The target is the curli assembly protein CsgC from Alcanivorax hongdengensis: MLLMITYIAQADCRLAILQSESSAKGTARFRLQVHCDQAKLPLQYQLTLNKHGKSGRTTSSQSGYFNSTGEVQVIGNVGINLTGDDRVEVVGKVLHQSRLLARTEKTFP

The starting design is a 76-residue minibinder: DEDERDFVDYNFKFVAPDGGDDPAEFVFTARVYRNRKGRILTASFRLRGRDPRDLLPKAFREVSDQDDLVYEQLEQ

This is the structural model for those sequences.
Amino acid sequence: MLLMITYIAQADCRLAILQSESSAKGTARFRLQVHCDQAKLPLQYQLTLNKHGKSGRTTSSQSGYFNSTGEVQVIGNVGINLTGDDRVEVVGKVLHQSRLLARTEKTFP
Amino acid sequence: DEDERDFVDYNFKFVAPDGGDDPAEFVFTARVYRNRKGRILTASFRLRGRDPRDLLPKAFREVSDQDDLVYEQLEQ
Repeated sequence: MLLMITYIAQADCRLAILQSESSAKGTARFRLQVHCDQAKLPLQYQLTLNKHGKSGRTTSSQSGYFNSTGEVQVIGNVGINLTGDDRVEVVGKVLHQSRLLARTEKTFP
Repeated sequence: DEDERDFVDYNFKFVAPDGGDDPAEFVFTARVYRNRKGRILTASFRLRGRDPRDLLPKAFREVSDQDDLVYEQLEQ
């Protein structure tokens, strides 16, 4: 009964959004922390920032390929200017063969 | 060792706050290959909407931060 559910093609990945302070005034940097339970899995990531503020709306995104390590790894690095009352919604995704495996999001502040 | 996956794609879109039904918009896209000395292989820009050239100073400020990140990521 459960053998159909345990098919190996469905890897588990856990994601977290990391923010680091930049030395540049008003610039924040975001990265994606990934921990997949399988190693050597060819994956894609997408890291998207949606900024809303009085100066307008900005969407900035980065995507690429990586191989899972089975350990915690950090990928991507996207910067964006944050001023005054700006809010940033950050979305991270990991895909295998164009299928979504994991998604996380966080708003700053 | 396959070069076809050794790249990062960037997409950037800015929409001006003074909306209306045709807001000014700036779009920038690029693909940067790590194993080609950090060269941007493709890049495109698109300006749309009402008075889009007023966006250029803000758009370039936002994009210049991405340019620095692109080269730094190729080293990491």

The site has two parts. The binder's first strand pairs with a target strand, with binder D9, N11, K13 and V15 making backbone hydrogen bonds to target S63, S61, T59 and R57. Alongside it, the binder's second helix lies across target T27, R29 and N77 to N81. All structures and binding effects here are model predictions, so none should be taken as an experimental finding.

The first design, A16G, leaves the modelled interaction about the same. Binder A16, in the loop after the first strand, only grazes target G56, and glycine grazes S55 and G56. The methyl group seems to add little, and the starting design remains the running best.

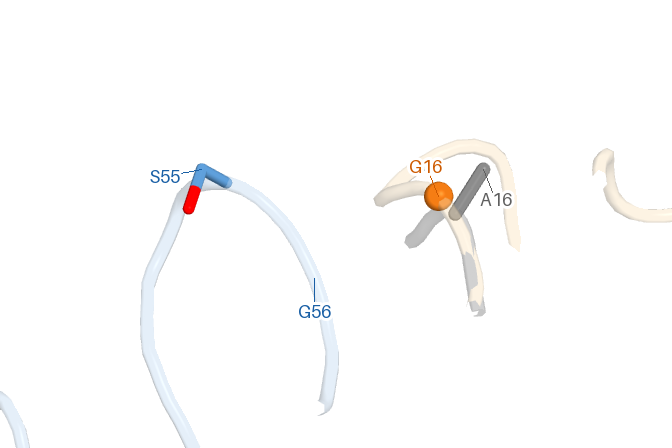
A16G beside target S55 and G56, with the old side chain gray, the new one orange and target residues blue. Throughout, dashed lines are the polar contacts of just the one model drawn; the text counts only contacts that most of the models share.

With R5K, the modelled interaction hardly changes. In the binder's first helix, lysine rests against target Y65 as arginine does, probably because both offer a long, positively tipped chain to the ring. Binder L69 loses its packing against target N77, and the replacement is not kept.

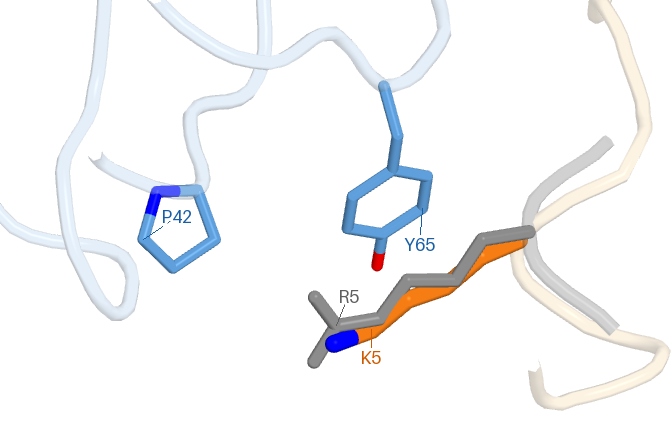
R5K with target P42 and Y65.

V8P/Y10P/K13M/E72Q makes the modelled interaction far weaker, with no reliable placement of the binder. In the running best, binder V8 and Y10 lie against target Q62, K13 pairs with T59, and E72 forms a salt bridge with R29. Proline lacks a backbone NH and fits strands poorly, so two could well distort the pairing edge. Glutamine also removes the salt bridge's negative charge, and the effects cannot be separated.

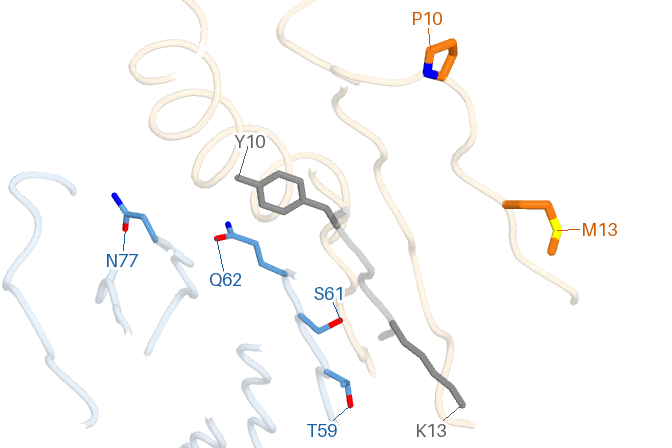
K13M and Y10P laid onto the earlier pose, with target T59, S61, Q62 and N77.

Next is R5Y/F12Q/K13I/E62T, whose modelled interaction is also far weaker. No dependable pose emerges. Binder F12 gives up the ring that covers target T58 and S60, and threonine cannot reproduce binder E62's salt bridge with target K51. Either could matter, as could the changes facing target Y65 and T59.

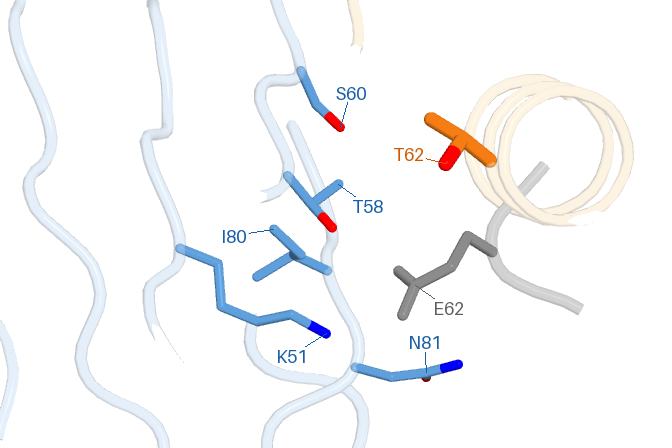
E62T with target K51, T58, S60, I80 and N81.

For N11S/F14Y, the modelled interaction weakens sharply, and the binder's position becomes uncertain. Binder N11 pairs with target S61 through its backbone, which serine should also manage. Binder F14 sits against target S55 and G56, where an added hydroxyl might lack room or a partner, though that is only an inference.

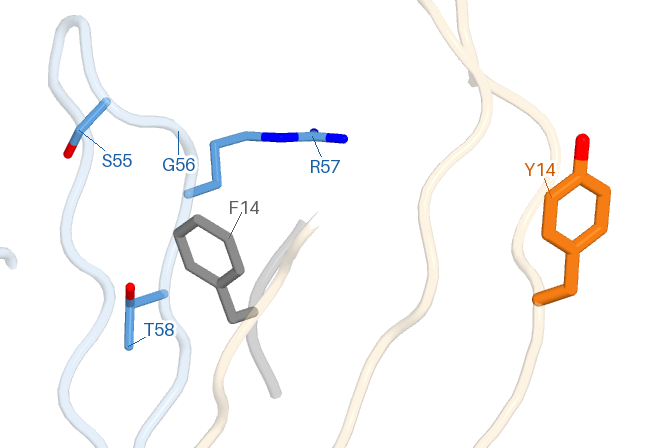
F14Y laid onto the earlier pose, with target S55, G56, R57 and T58.

Reversing a charge with R61D has little effect on the modelled interaction. Arginine, on the binder's second helix, just brushes target N81, and aspartate makes no lasting contact. Elsewhere, binder V15 gains packing against target R57 while binder L69 loses it against V78. The starting design stays ahead of the next comparison as the running best.

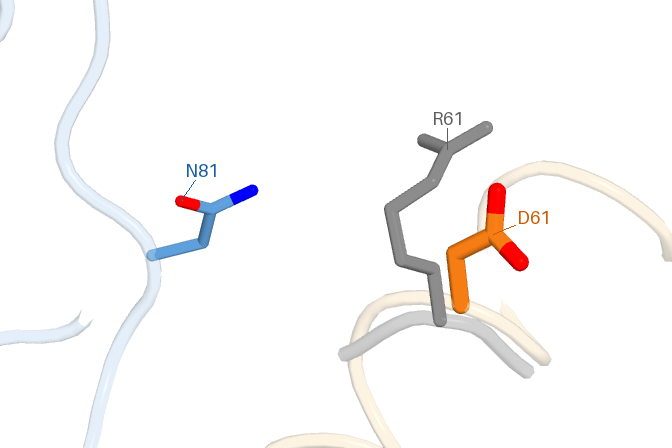
R61D near target N81.

Y10L/K13E gives a far weaker modelled interaction and no trustworthy pose. Leucine removes the aromatic ring that binder Y10 lays against target Q62, while glutamate reverses the charge of the residue paired with target T59. Backbone pairing needs no particular side chain in principle, but side chains influence how a strand sits, so either replacement could be responsible.

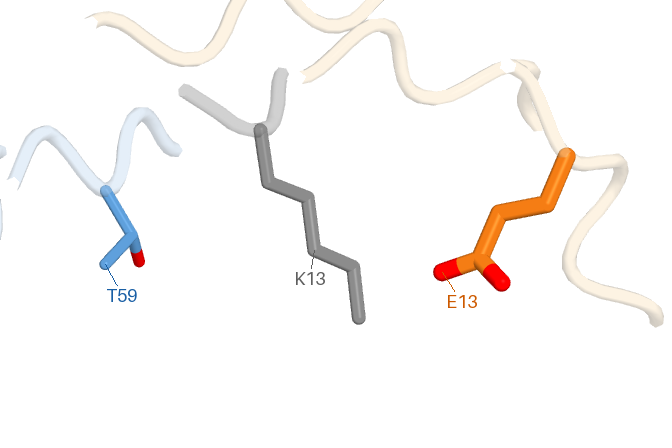
K13E laid onto the earlier pose, with target T59.

With G38L, the modelled interaction gets stronger, and this design becomes the running best. Neither residue at this position in the binder's third strand contacts the target steadily. Replacing flexible glycine may firm up the binder's sheet and so act indirectly. Binder N11 gains a hydrogen bond to target S61, binder L69 a backbone hydrogen bond to N77, and binder Q73 packing against G76.

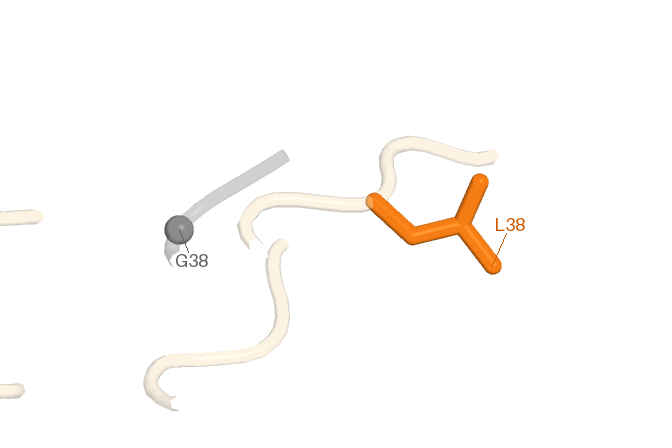
G38L, with the old binder laid onto the new pose and no target residue close enough to draw.

On that background, V8E/K58R/D65N/Q66S weakens the modelled interaction and is dropped. Binder E8 trades valine's packing on target Q62 for a hydrogen bond to Y45, R58 bonds to the backbone of target S55, and N65 grazes target R29. Serine, however, loses binder Q66's packing on target V78 and its hydrogen bond to the G79 backbone. The pose shifts, and binder L69 leaves target N77 and V78. The new polar contacts apparently cannot offset a less well seated helix.

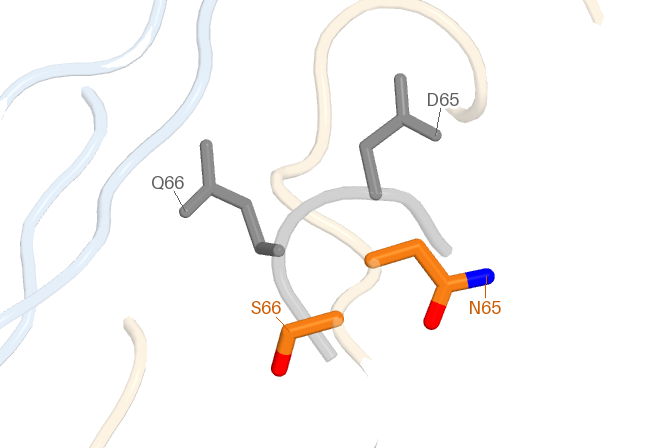
Q66S and D65N, with the old binder laid onto the new pose and no target residue close enough to draw.

K13R/A59L strengthens the modelled interaction, and both replacements join the running best. Binder R13 keeps the backbone bond to target T59 but brings its positive charge near target R57, which would normally be unfavorable. Binder position 59, in the second helix, has no steady target contact before or after. Binder Y10 gains packing and a hydrogen bond with target S60, while N11 loses a bond to S61. These contacts do not show which replacement helps.

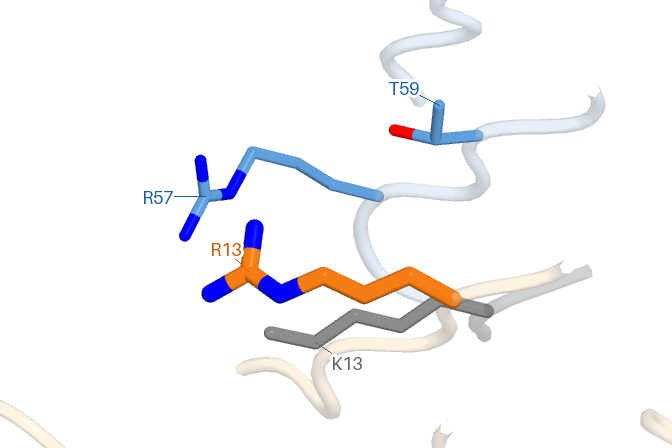
K13R with target R57 and T59.

The modelled interaction for Q66N/Q73I is far weaker. Binder N66 retains the hydrogen bond to the target G79 backbone, though not the packing. Binder Q73 fits against target Y45, I75 and G76 and bonds to the G76 backbone, whereas isoleucine just rests on G76 and N77. Binder L69 also loses its backbone bond to target N77. A branched side chain with no polar tip plausibly suits this spot poorly.

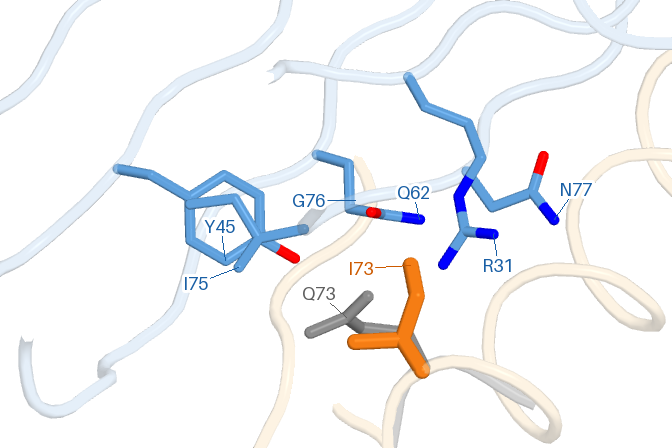
Q73I with target R31, Y45, Q62, I75, G76 and N77.

F7G/N11S/F26V/Q66N produces a stronger modelled interaction, and all four replacements are carried forward. Glycine gives up binder F7's packing on target Y65 and only skims G64, but binder E4 now packs against Y65 and hydrogen bonds to it. Binder S11 preserves the pairing with target S61, N66 keeps both packing and hydrogen bonding at target G79, and position 26, in the second strand, stays off the interface. Binder Y10's contacts with target S60 and binder E62's salt bridge with K51 disappear.

No single replacement can take the credit. Still, N11S and Q66N are tolerated here, which casts more suspicion on their earlier partners, F14Y and Q73I.

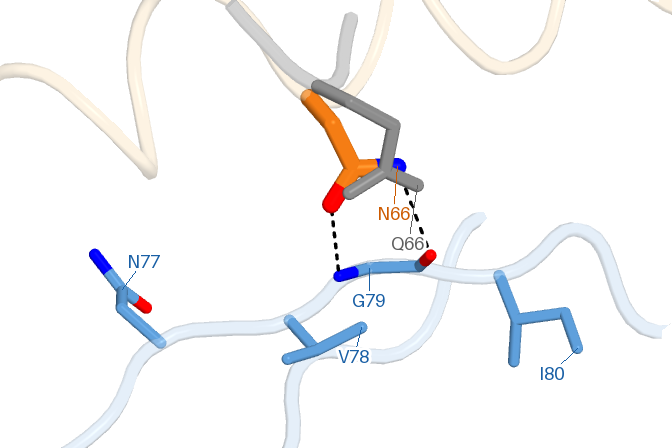
Q66N with target N77, V78, G79 and I80.

R5I/Y10L/S11A/D65M leaves the modelled interaction far weaker, without a credible pose. In the running best, binder R5 lies against target Y65 and S11 pairs with S61, while Y10 only brushes target S60 and S61, and D65 brushes T27. All four replacements remove polar groups. Y10L has now appeared twice with this outcome, so the tyrosine may matter more than its light contacts suggest, but it is never changed alone.

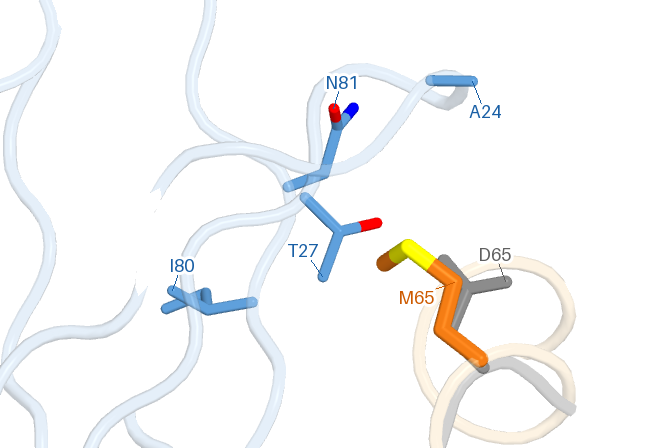
D65M with target A24, T27, I80 and N81.

After N35S, the modelled interaction is essentially unchanged, and the running best stands. Neither side chain in this binder loop holds a target contact. Binder E4 leaves target Y65, while binder Y10 gains packing on Q62, S11 gains a bond to S61, and F12 moves from T58 to S60. These exchanges seem to balance out.

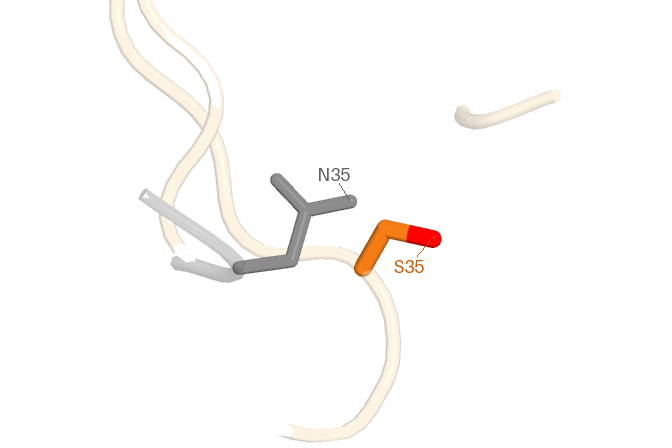
N35S, with the old binder laid onto the new pose and no target residue close enough to draw.

The modelled interaction gets weaker with R5N/A16G. Binder N5 still meets target Y65, and G16 grazes target S55 and G56. However, binder E4 loses its contacts with Y65 and binder V15 its packing on target R57, despite new packing by binder E62 and Q73. Since A16G alone was neutral in the starting design, the shorter, uncharged asparagine is the likelier cause.

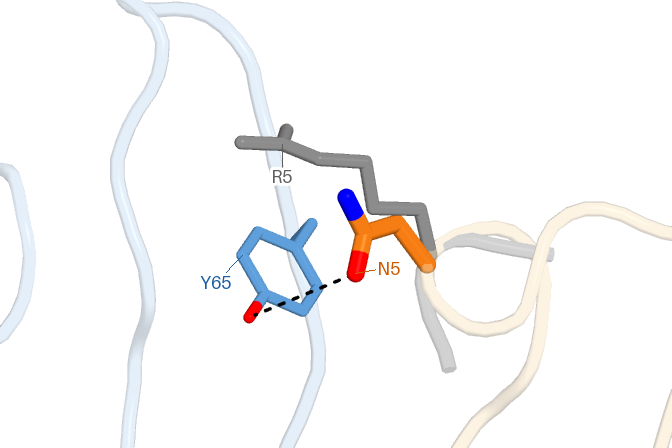
R5N with target Y65.

In R5N/G20V, the modelled interaction falls much further below the running best. Again binder N5 touches target Y65 while E4 lets go of it, and binder F14 also loses its packing on target S55. Binder position 20 has no steady target contact as either residue. Valine may restrict a loop shape that glycine allows, adding to any cost of R5N.

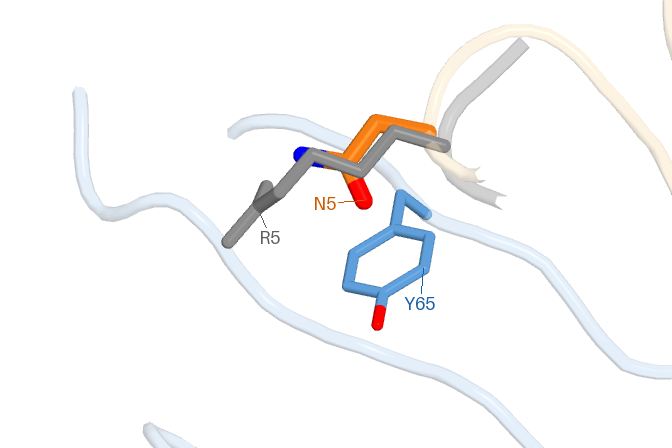
R5N, from the R5N/G20V design, with target Y65.

L55R/Q73I makes the modelled interaction far weaker. Binder position 55, in the second helix, stays off the target, although a charge there could disturb the fold. Isoleucine loses binder Q73's packing on target Y45, Q62 and I75 and its bond to the G76 backbone, resting only on N77. Binder L69 again loses its backbone bond to target N77. The repeated pattern points to Q73I, without isolating it.

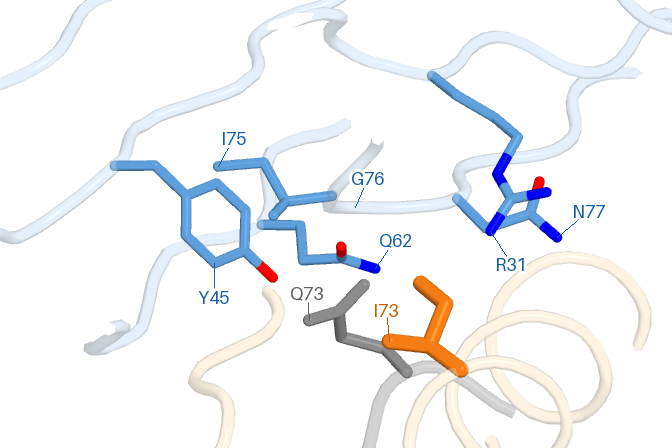
Q73I, from the L55R/Q73I design, with target R31, Y45, Q62, I75, G76 and N77.

The best design overall is F7G/N11S/K13R/F26V/G38L/A59L/Q66N, with a confidently predicted interface and a far stronger modelled interaction than the start: DEDERDGVDYSFRFVAPDGGDDPAEVVFTARVYRNRKLRILTASFRLRGRDPRDLLPKLFREVSDNDDLVYEQLEQ

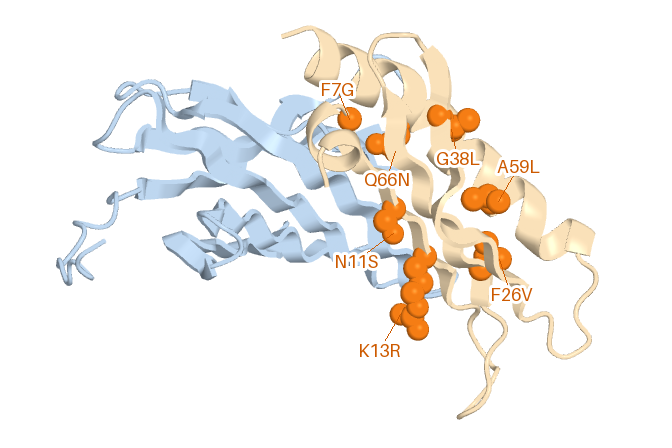
The final complex, with the target pale blue, the binder pale orange and side chains that differ from the start as orange spheres.

For this target, the predictions favor an intact binder strand whose positions 9, 11, 13 and 15 pair with target S63, S61, T59 and R57. Serine or asparagine works at binder 11, and lysine or arginine at 13. Around that pairing, they favor keeping binder V8 against target Q62, phenylalanines at 12 and 14 against target T58 and S55/G56, and tyrosine at 10. Target Y65 appears to suit a long basic side chain at binder 5, with E4 beside it in the best design.

On the second helix, the predictions favor an amide at binder 66 for the target G79 backbone, leucine at 69 against target R29, N77 and V78, and glutamate at 72 for target R29. Glutamine at binder 73 both packs and reaches the target G76 backbone. Positions away from the interface deserve attention too, as G38L shows.

The replacements to avoid are prolines in the pairing strand, Y10L, F14Y, R5N, G20V, Q66S and Q73I, bearing in mind that each was only modelled in combination with others.